Interviewer: The target is a Myxococcus protein containing a TonB C-terminal domain: MPRTAALLLLLSTLACHHSPDHSRPPRGQDRLTRLLEGPLDADSIRAVIQENREEIRQCYWWVWGTRPLRYGKTTIRFVIAADGYVSEAKVEKTTLYESEMEDCIVGQVRTWRFPKPSTKLGKVVVSYPFIFKQPS

The starting binder is a nanobody: QVQLVQSGGGLVQAGGSLRLSCAASVRNIRLFGMGWYRQAPGKQRELVADIRLFGGTNYADSGKGRFTISRDNAKNTVYLQMNRLKPEDTAVYYCHAIAGSYPGDDAWGQGTQVTVSS

Backbone model:
Amino acid sequence: MPRTAALLLLLSTLACHHSPDHSRPPRGQDRLTRLLEGPLDADSIRAVIQENREEIRQCYWWVWGTRPLRYGKTTIRFVIAADGYVSEAKVEKTTLYESEMEDCIVGQVRTWRFPKPSTKLGKVVVSYPFIFKQPS
Amino acid sequence: QVQLVQSGGGLVQAGGSLRLSCAASVRNIRLFGMGWYRQAPGKQRELVADIRLFGGTNYADSGKGRFTISRDNAKNTVYLQMNRLKPEDTAVYYCHAIAGSYPGDDAWGQGTQVTVSS
């Protein structure tokens, strides 16, 4: 079943095999830590989402790994609270209509951390489309 | 509706160890962010540790280096291993699962008393 090739797969840095320096954490962890220390803006929101993209990809594969693949878009609306955690997350729009995958995505987003909004701004609402397309 | 059933608490002397267990009534525990909270008398409930779908963990400073959260996916069970216990670790410990869109939709275990005597 060639279903693993149907998802847009970005090369994982975790697949690199060499004798790593165990005193240094993986680059993905360093990048997320630095993002969380910076300001909350559109670029940092997109960067945090991209650093967590593997969790979204795994939601797709755990549902679709044994079924005919579907492509489309699931838009998640979520709220970044004053402490940088996600206080609300739900499906805003979807073309897939697959509740198991979409519940997985919502659950993952609920665990994410973002740079804290300024104390004057309070919470920040985000609407973000997760797109699942066949590789060209 | 997710149900969480806890076990493994009790009385232990300072310096001792306990392992808390939390079994979830779900088909696949990996689809849930899971964690442990605790509440001492007269205090607010506080996070102790959590574990994400892909094994990422987070620990509160009070237990960092002494506590380990883990998950057995085949048994749909999350554990909290607590080593080098101190009297200030005395509290009711609650298992937590992220469910639904809002914090009010989350699931909580019934609570397990941990008492650490000096």

Where does it sit?

Designer: Against target helices bearing Glu55, Trp62, Gln108 and Arg110, and a strand around Ala89. All structures and outcomes here are computed, not measured. Numbering is sequential along each chain; mutations are in the binder, and their contact partners are the target's.

Interviewer: Any binding penalty from F54H, S101N and Y102A?

Designer: Phe54 in CDR2 rests against Glu55 and Gln58. In CDR3, Ser101 hydrogen-bonds to Ala89, while Tyr102 touches Glu88 and Arg110. The predicted penalty is large. No reliable pose emerges, so the cause is unclear.

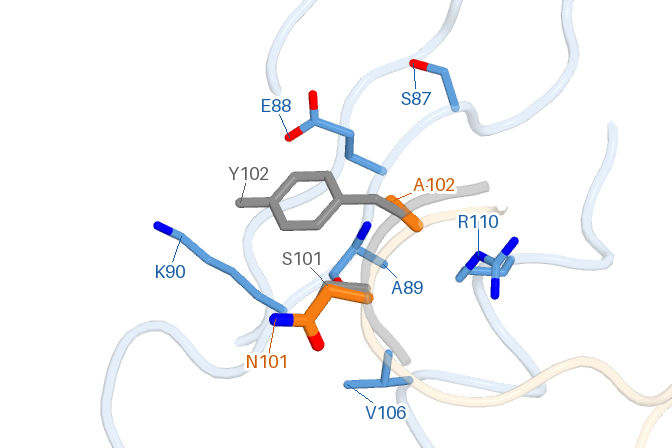
S101N and Y102A near target Glu88, Ala89 and Arg110, with old side chains gray, new ones orange and target residues blue. Here and below, any dashes link polar atoms that lie close in one sampled model; only those that persist from model to model count as bonds in the text.

Interviewer: Do L31K, I98W and G100W favour binding or disfavour it?

Designer: Leu31 in CDR1 touches Trp62, Ile98 meets Arg110 and Thr111, and Gly100's backbone bonds to Arg110. The mutations strongly disfavour predicted binding. Placement becomes uncertain, perhaps because two tryptophans crowd the helix.

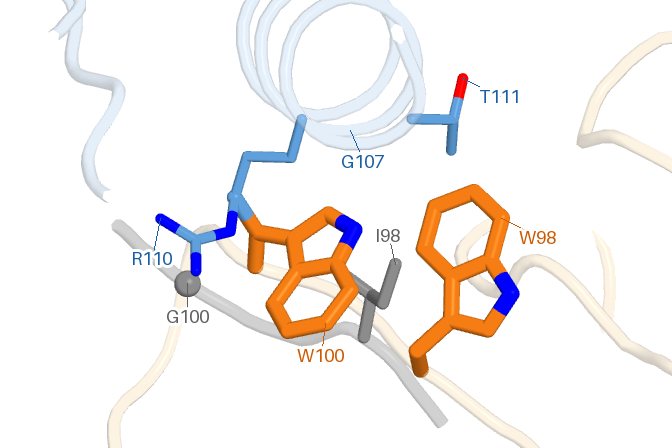
G100W and I98W beside target Gly107, Arg110 and Thr111.

Interviewer: Do N28D, Y102R and D106S leave affinity intact?

Designer: Asn28 grazes Trp62, Tyr102 lies against Glu88, and Asp106 forms a salt bridge with Arg110. Expected affinity drops sharply, with no settled pose. Losing that charge pair may contribute.

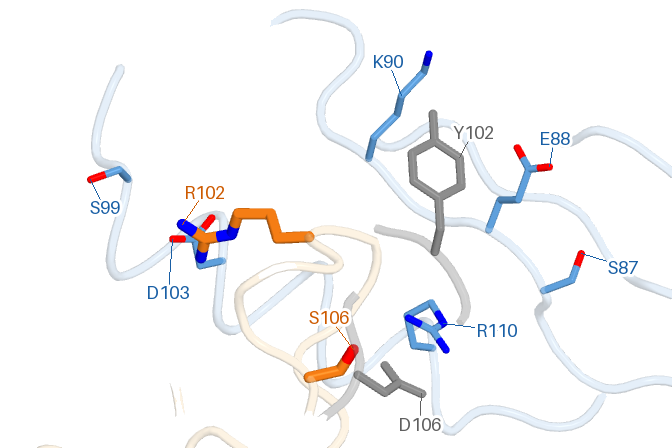
Y102R and D106S overlaid on the earlier pose, near target Glu88 and Arg110.

Interviewer: Any penalty from R30Q, R52K and Y102R?

Designer: Arg30 leans on Trp62, Arg52 hydrogen-bonds to Thr111, and Tyr102 contacts Glu88 and Arg110. The prediction is a bonus, and this variant replaces the start as the working design. Gln30 keeps the Trp62 contact, Arg102 only skims the target, and Ala99's backbone bonds to Arg110. Lys52 gains a salt bridge with Glu55, a plausible contributor, though not isolated.

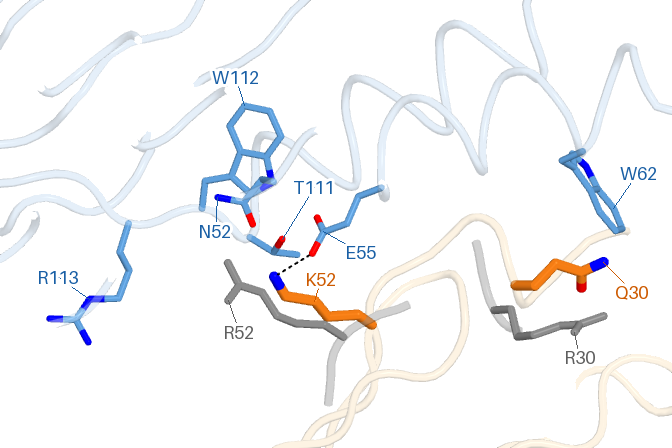
R52K and R30Q near target Glu55, Trp62 and Thr111.

Interviewer: Do N28K and S101G help binding or hinder it?

Designer: Asn28 now rests on Trp62, and Ser101 bonds to Ala89 through both backbone and side chain. The pair helps predicted binding and joins the working design. Lys28 has no stable partner, while Gly101 keeps the backbone bond, so the hydroxyl seems dispensable. The binder shifts: Leu31 leaves Trp62, and Phe32 settles against Asp103, Cys104 and Gly107. That aromatic packing may explain the gain.

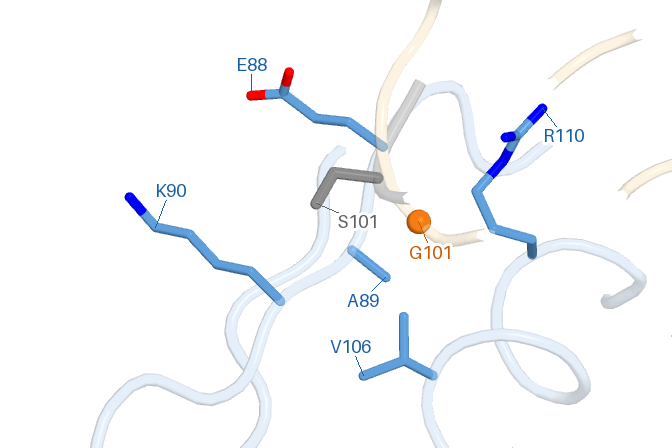
S101G beside target Glu88, Ala89 and Lys90.

Interviewer: Does affinity survive G33I and P103A?

Designer: Gly33 in CDR1 brushes Thr111, and Pro103 sits against Glu88. Modelled affinity falls steeply, without a dependable pose. Isoleucine may not fit, or alanine may loosen CDR3.

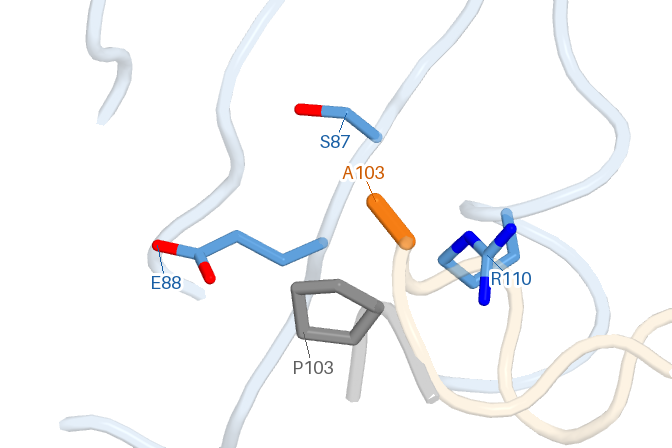
P103A overlaid on the earlier pose, near target Ser87 and Glu88.

Interviewer: Is there a cost to L53I, G101S and P103R?

Designer: Leu53 touches Trp62, Gly101 bonds to Ala89, and Pro103 meets Glu88. The computed cost is heavy, and there is no trustworthy pose to explain it.

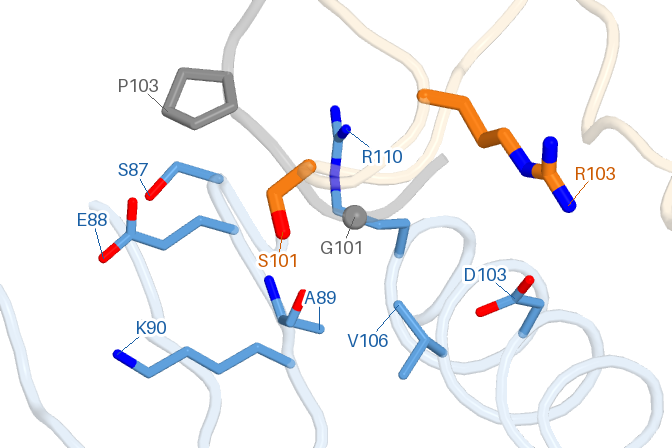
G101S and P103R overlaid on the earlier pose, near target Glu88 and Ala89.

Interviewer: Are K52S and D106N favourable or unfavourable?

Designer: Lys52 pairs with Glu55 and bonds to target Asn52; Asp106 pairs with Arg110. The prediction is very unfavourable, with no clear placement. Both replacements are neutral, so the lost salt bridges are likely culprits.

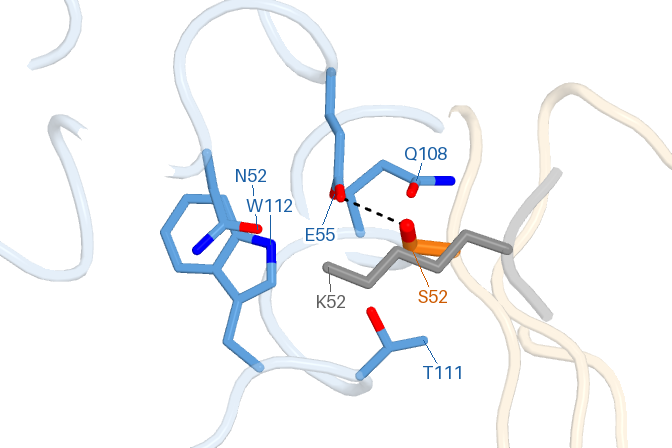
K52S near target Asn52, Glu55 and Thr111.

Interviewer: Is affinity preserved with K52I, G100P and D106N?

Designer: Those same salt bridges are involved, plus Gly100's backbone bond to Arg110. Predicted affinity plunges, and the pose is unresolved. Besides the missing charges, proline may distort the loop.

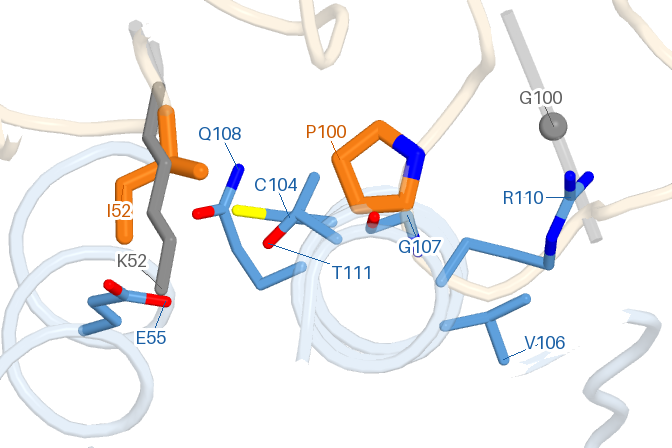
K52I and G100P overlaid on the earlier pose, near target Glu55 and Arg110.

Interviewer: Any penalty from K52L and F54N?

Designer: Lys52 holds Glu55, and Phe54 nestles among Gln58, Cys59, Trp62, Cys104 and Gln108. The modelled penalty is severe. Leu52 retains only Thr111, and Asn54 just grazes Glu55. The binder shifts, bringing Lys28 and Leu31 onto Trp62 but undoing Phe32's packing. Those gains apparently cannot replace a charge pair and aromatic contacts.

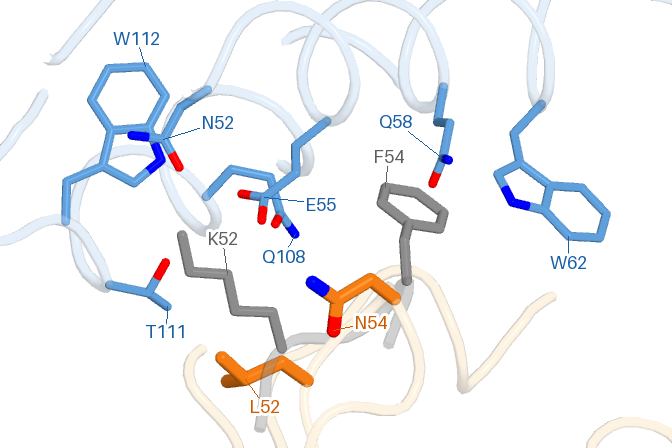
F54N and K52L near target Glu55, Trp62 and Thr111.

Interviewer: Which way do F32N, K52S and G101Y move binding?

Designer: Phe32 covers Asp103, Cys104 and Gly107, Lys52 pairs with Glu55, and Gly101 bonds to Ala89. Predicted binding is far weaker, with no convincing pose. Lost packing, lost charge and added bulk could each matter.

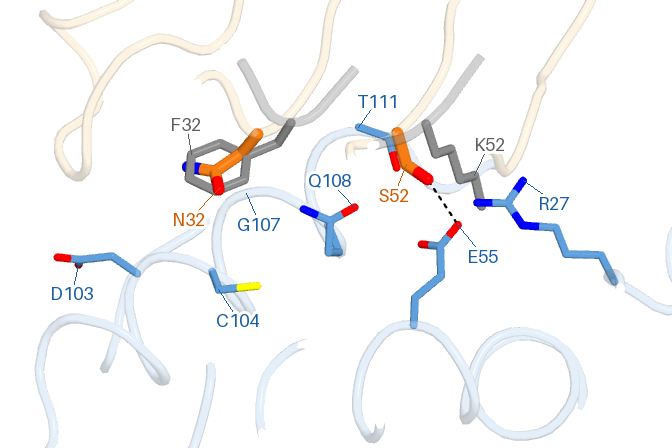
F32N and K52S near target Glu55, Cys104 and Gly107.

Interviewer: Does affinity hold with G33Y, G100Y and P103I?

Designer: Gly33 skims Thr111, Gly100 bonds to Arg110, and Pro103 touches Glu88. Expected affinity is much lower. The binder's position is uncertain, but tyrosines may be too large where glycines approach the helix.

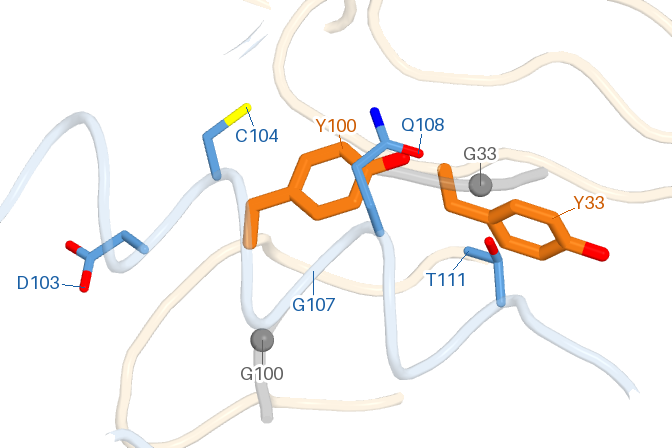
G100Y and G33Y beside target Gly107, Gln108 and Thr111.

Interviewer: Do K28I, K52R and L53Q carry a penalty?

Designer: Lys28 has no regular partner, Lys52 engages Asn52, Glu55 and Thr111, and Leu53 touches Trp62. Predicted binding improves, so these enter the working design. Ile28 stays unengaged, Arg52 keeps lysine's partners, and Gln53 hydrogen-bonds to Gln108, although Phe32's backbone loses its bond there. Ile29 now meets Trp62, framework Leu47 meets Tyr85, and Phe54 reaches Glu55. The new bond and broader packing may share the credit.

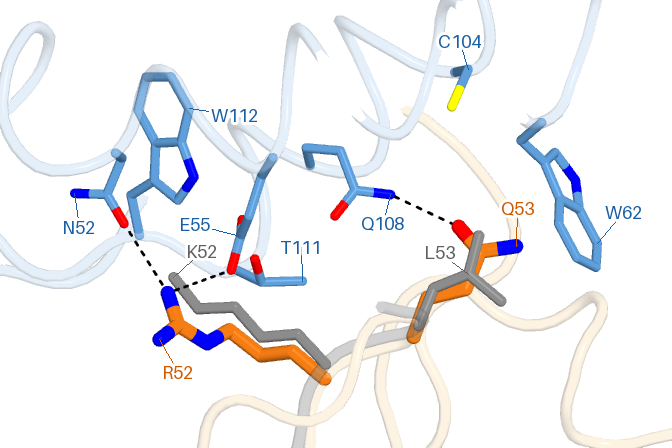
K52R and L53Q near target Asn52, Glu55 and Gln108.

Interviewer: Do G33P and N58R favour binding or disfavour it?

Designer: Gly33 lightly touches Thr111, and binder Asn58 skirts Tyr85, Thr111 and Arg113. They strongly disfavour modelled binding, leaving no reliable pose. Proline might strain CDR1, or the arginine might repel target Arg113.

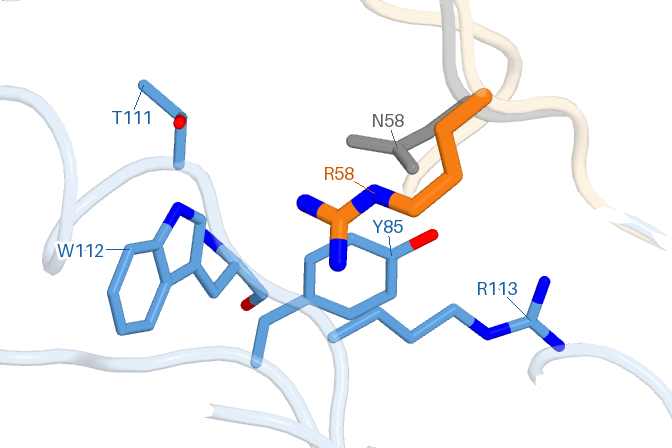
N58R overlaid on the earlier pose, near target Tyr85 and Arg113.

Interviewer: Do G33T and F54L leave affinity intact?

Designer: Gly33 lies by Thr111, and Phe54 spans the helices from Glu55 and Trp62 to Cys104 and Gln108. Computed affinity drops greatly, and placement is doubtful. Leucine may underfill that space, or threonine may crowd its surroundings.

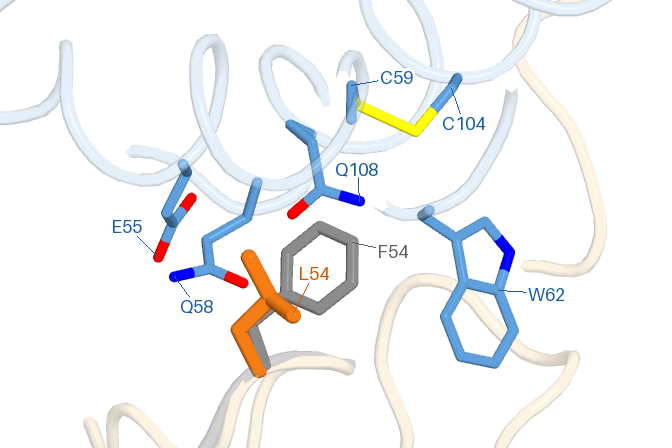
F54L overlaid on the earlier pose, among target Gln58, Trp62 and Gln108.

Interviewer: Any cost from F32I, R52N and F54Y?

Designer: Phe32 covers Cys104 and Gly107, Arg52 pairs with Glu55, and Phe54 lies between the helices. The predicted cost is large. In a different pose, Ile32 touches Thr111, and binder Asn52 has no lasting contact. Tyr54 keeps much of the packing and hydrogen-bonds to Gln108 and Glu55's backbone, so the loss may stem from the other mutations.

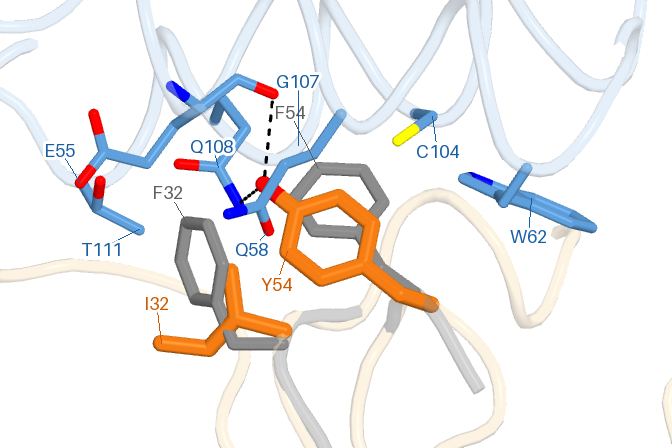
F54Y and F32I near target Trp62, Gln108 and Thr111, with the old binder overlaid on the new pose.

Interviewer: Which variant is best overall?

Designer: The one carrying N28I, R30Q, L53Q, S101G and Y102R, with Arg52 restored. It is predicted to bind far better than the start: QVQLVQSGGGLVQAGGSLRLSCAASVRIIQLFGMGWYRQAPGKQRELVADIRQFGGTNYADSGKGRFTISRDNAKNTVYLQMNRLKPEDTAVYYCHAIAGGRPGDDAWGQGTQVTVSS

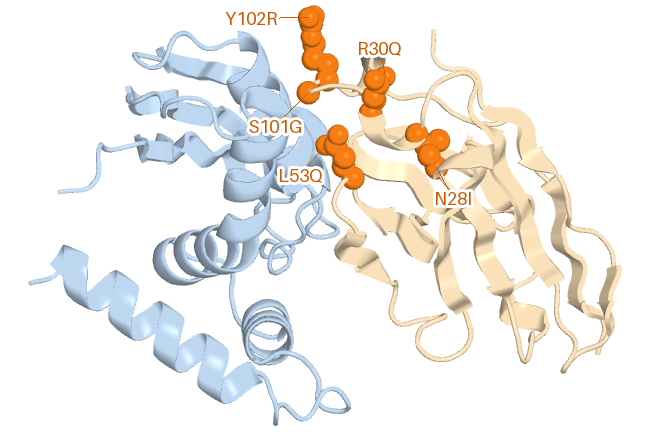
The final complex, with the target pale blue, the binder pale orange and side chains that differ from the start as orange spheres.

Interviewer: What does this target want from a binder?

Designer: The predictions favour a positive side chain at binder position 52 facing Glu55, and aspartate at 106 facing Arg110. They favour phenylalanine at 54 between the helices and at 32 over Cys104 and Gly107, with Gln53 bonding to Gln108. Nonpolar Ile29, Leu47 and Ile98 add packing against Trp62, Tyr85 and Arg110 respectively. CDR3 also uses its backbone: Gly100 and Arg102 bond to Arg110, and Gly101 to Ala89.

They argue against neutralising the salt bridges, shrinking those phenylalanines, enlarging binder Gly33 or Gly100, or replacing binder Pro103. Each of those changes comes with other mutations, so the individual warnings remain inferences.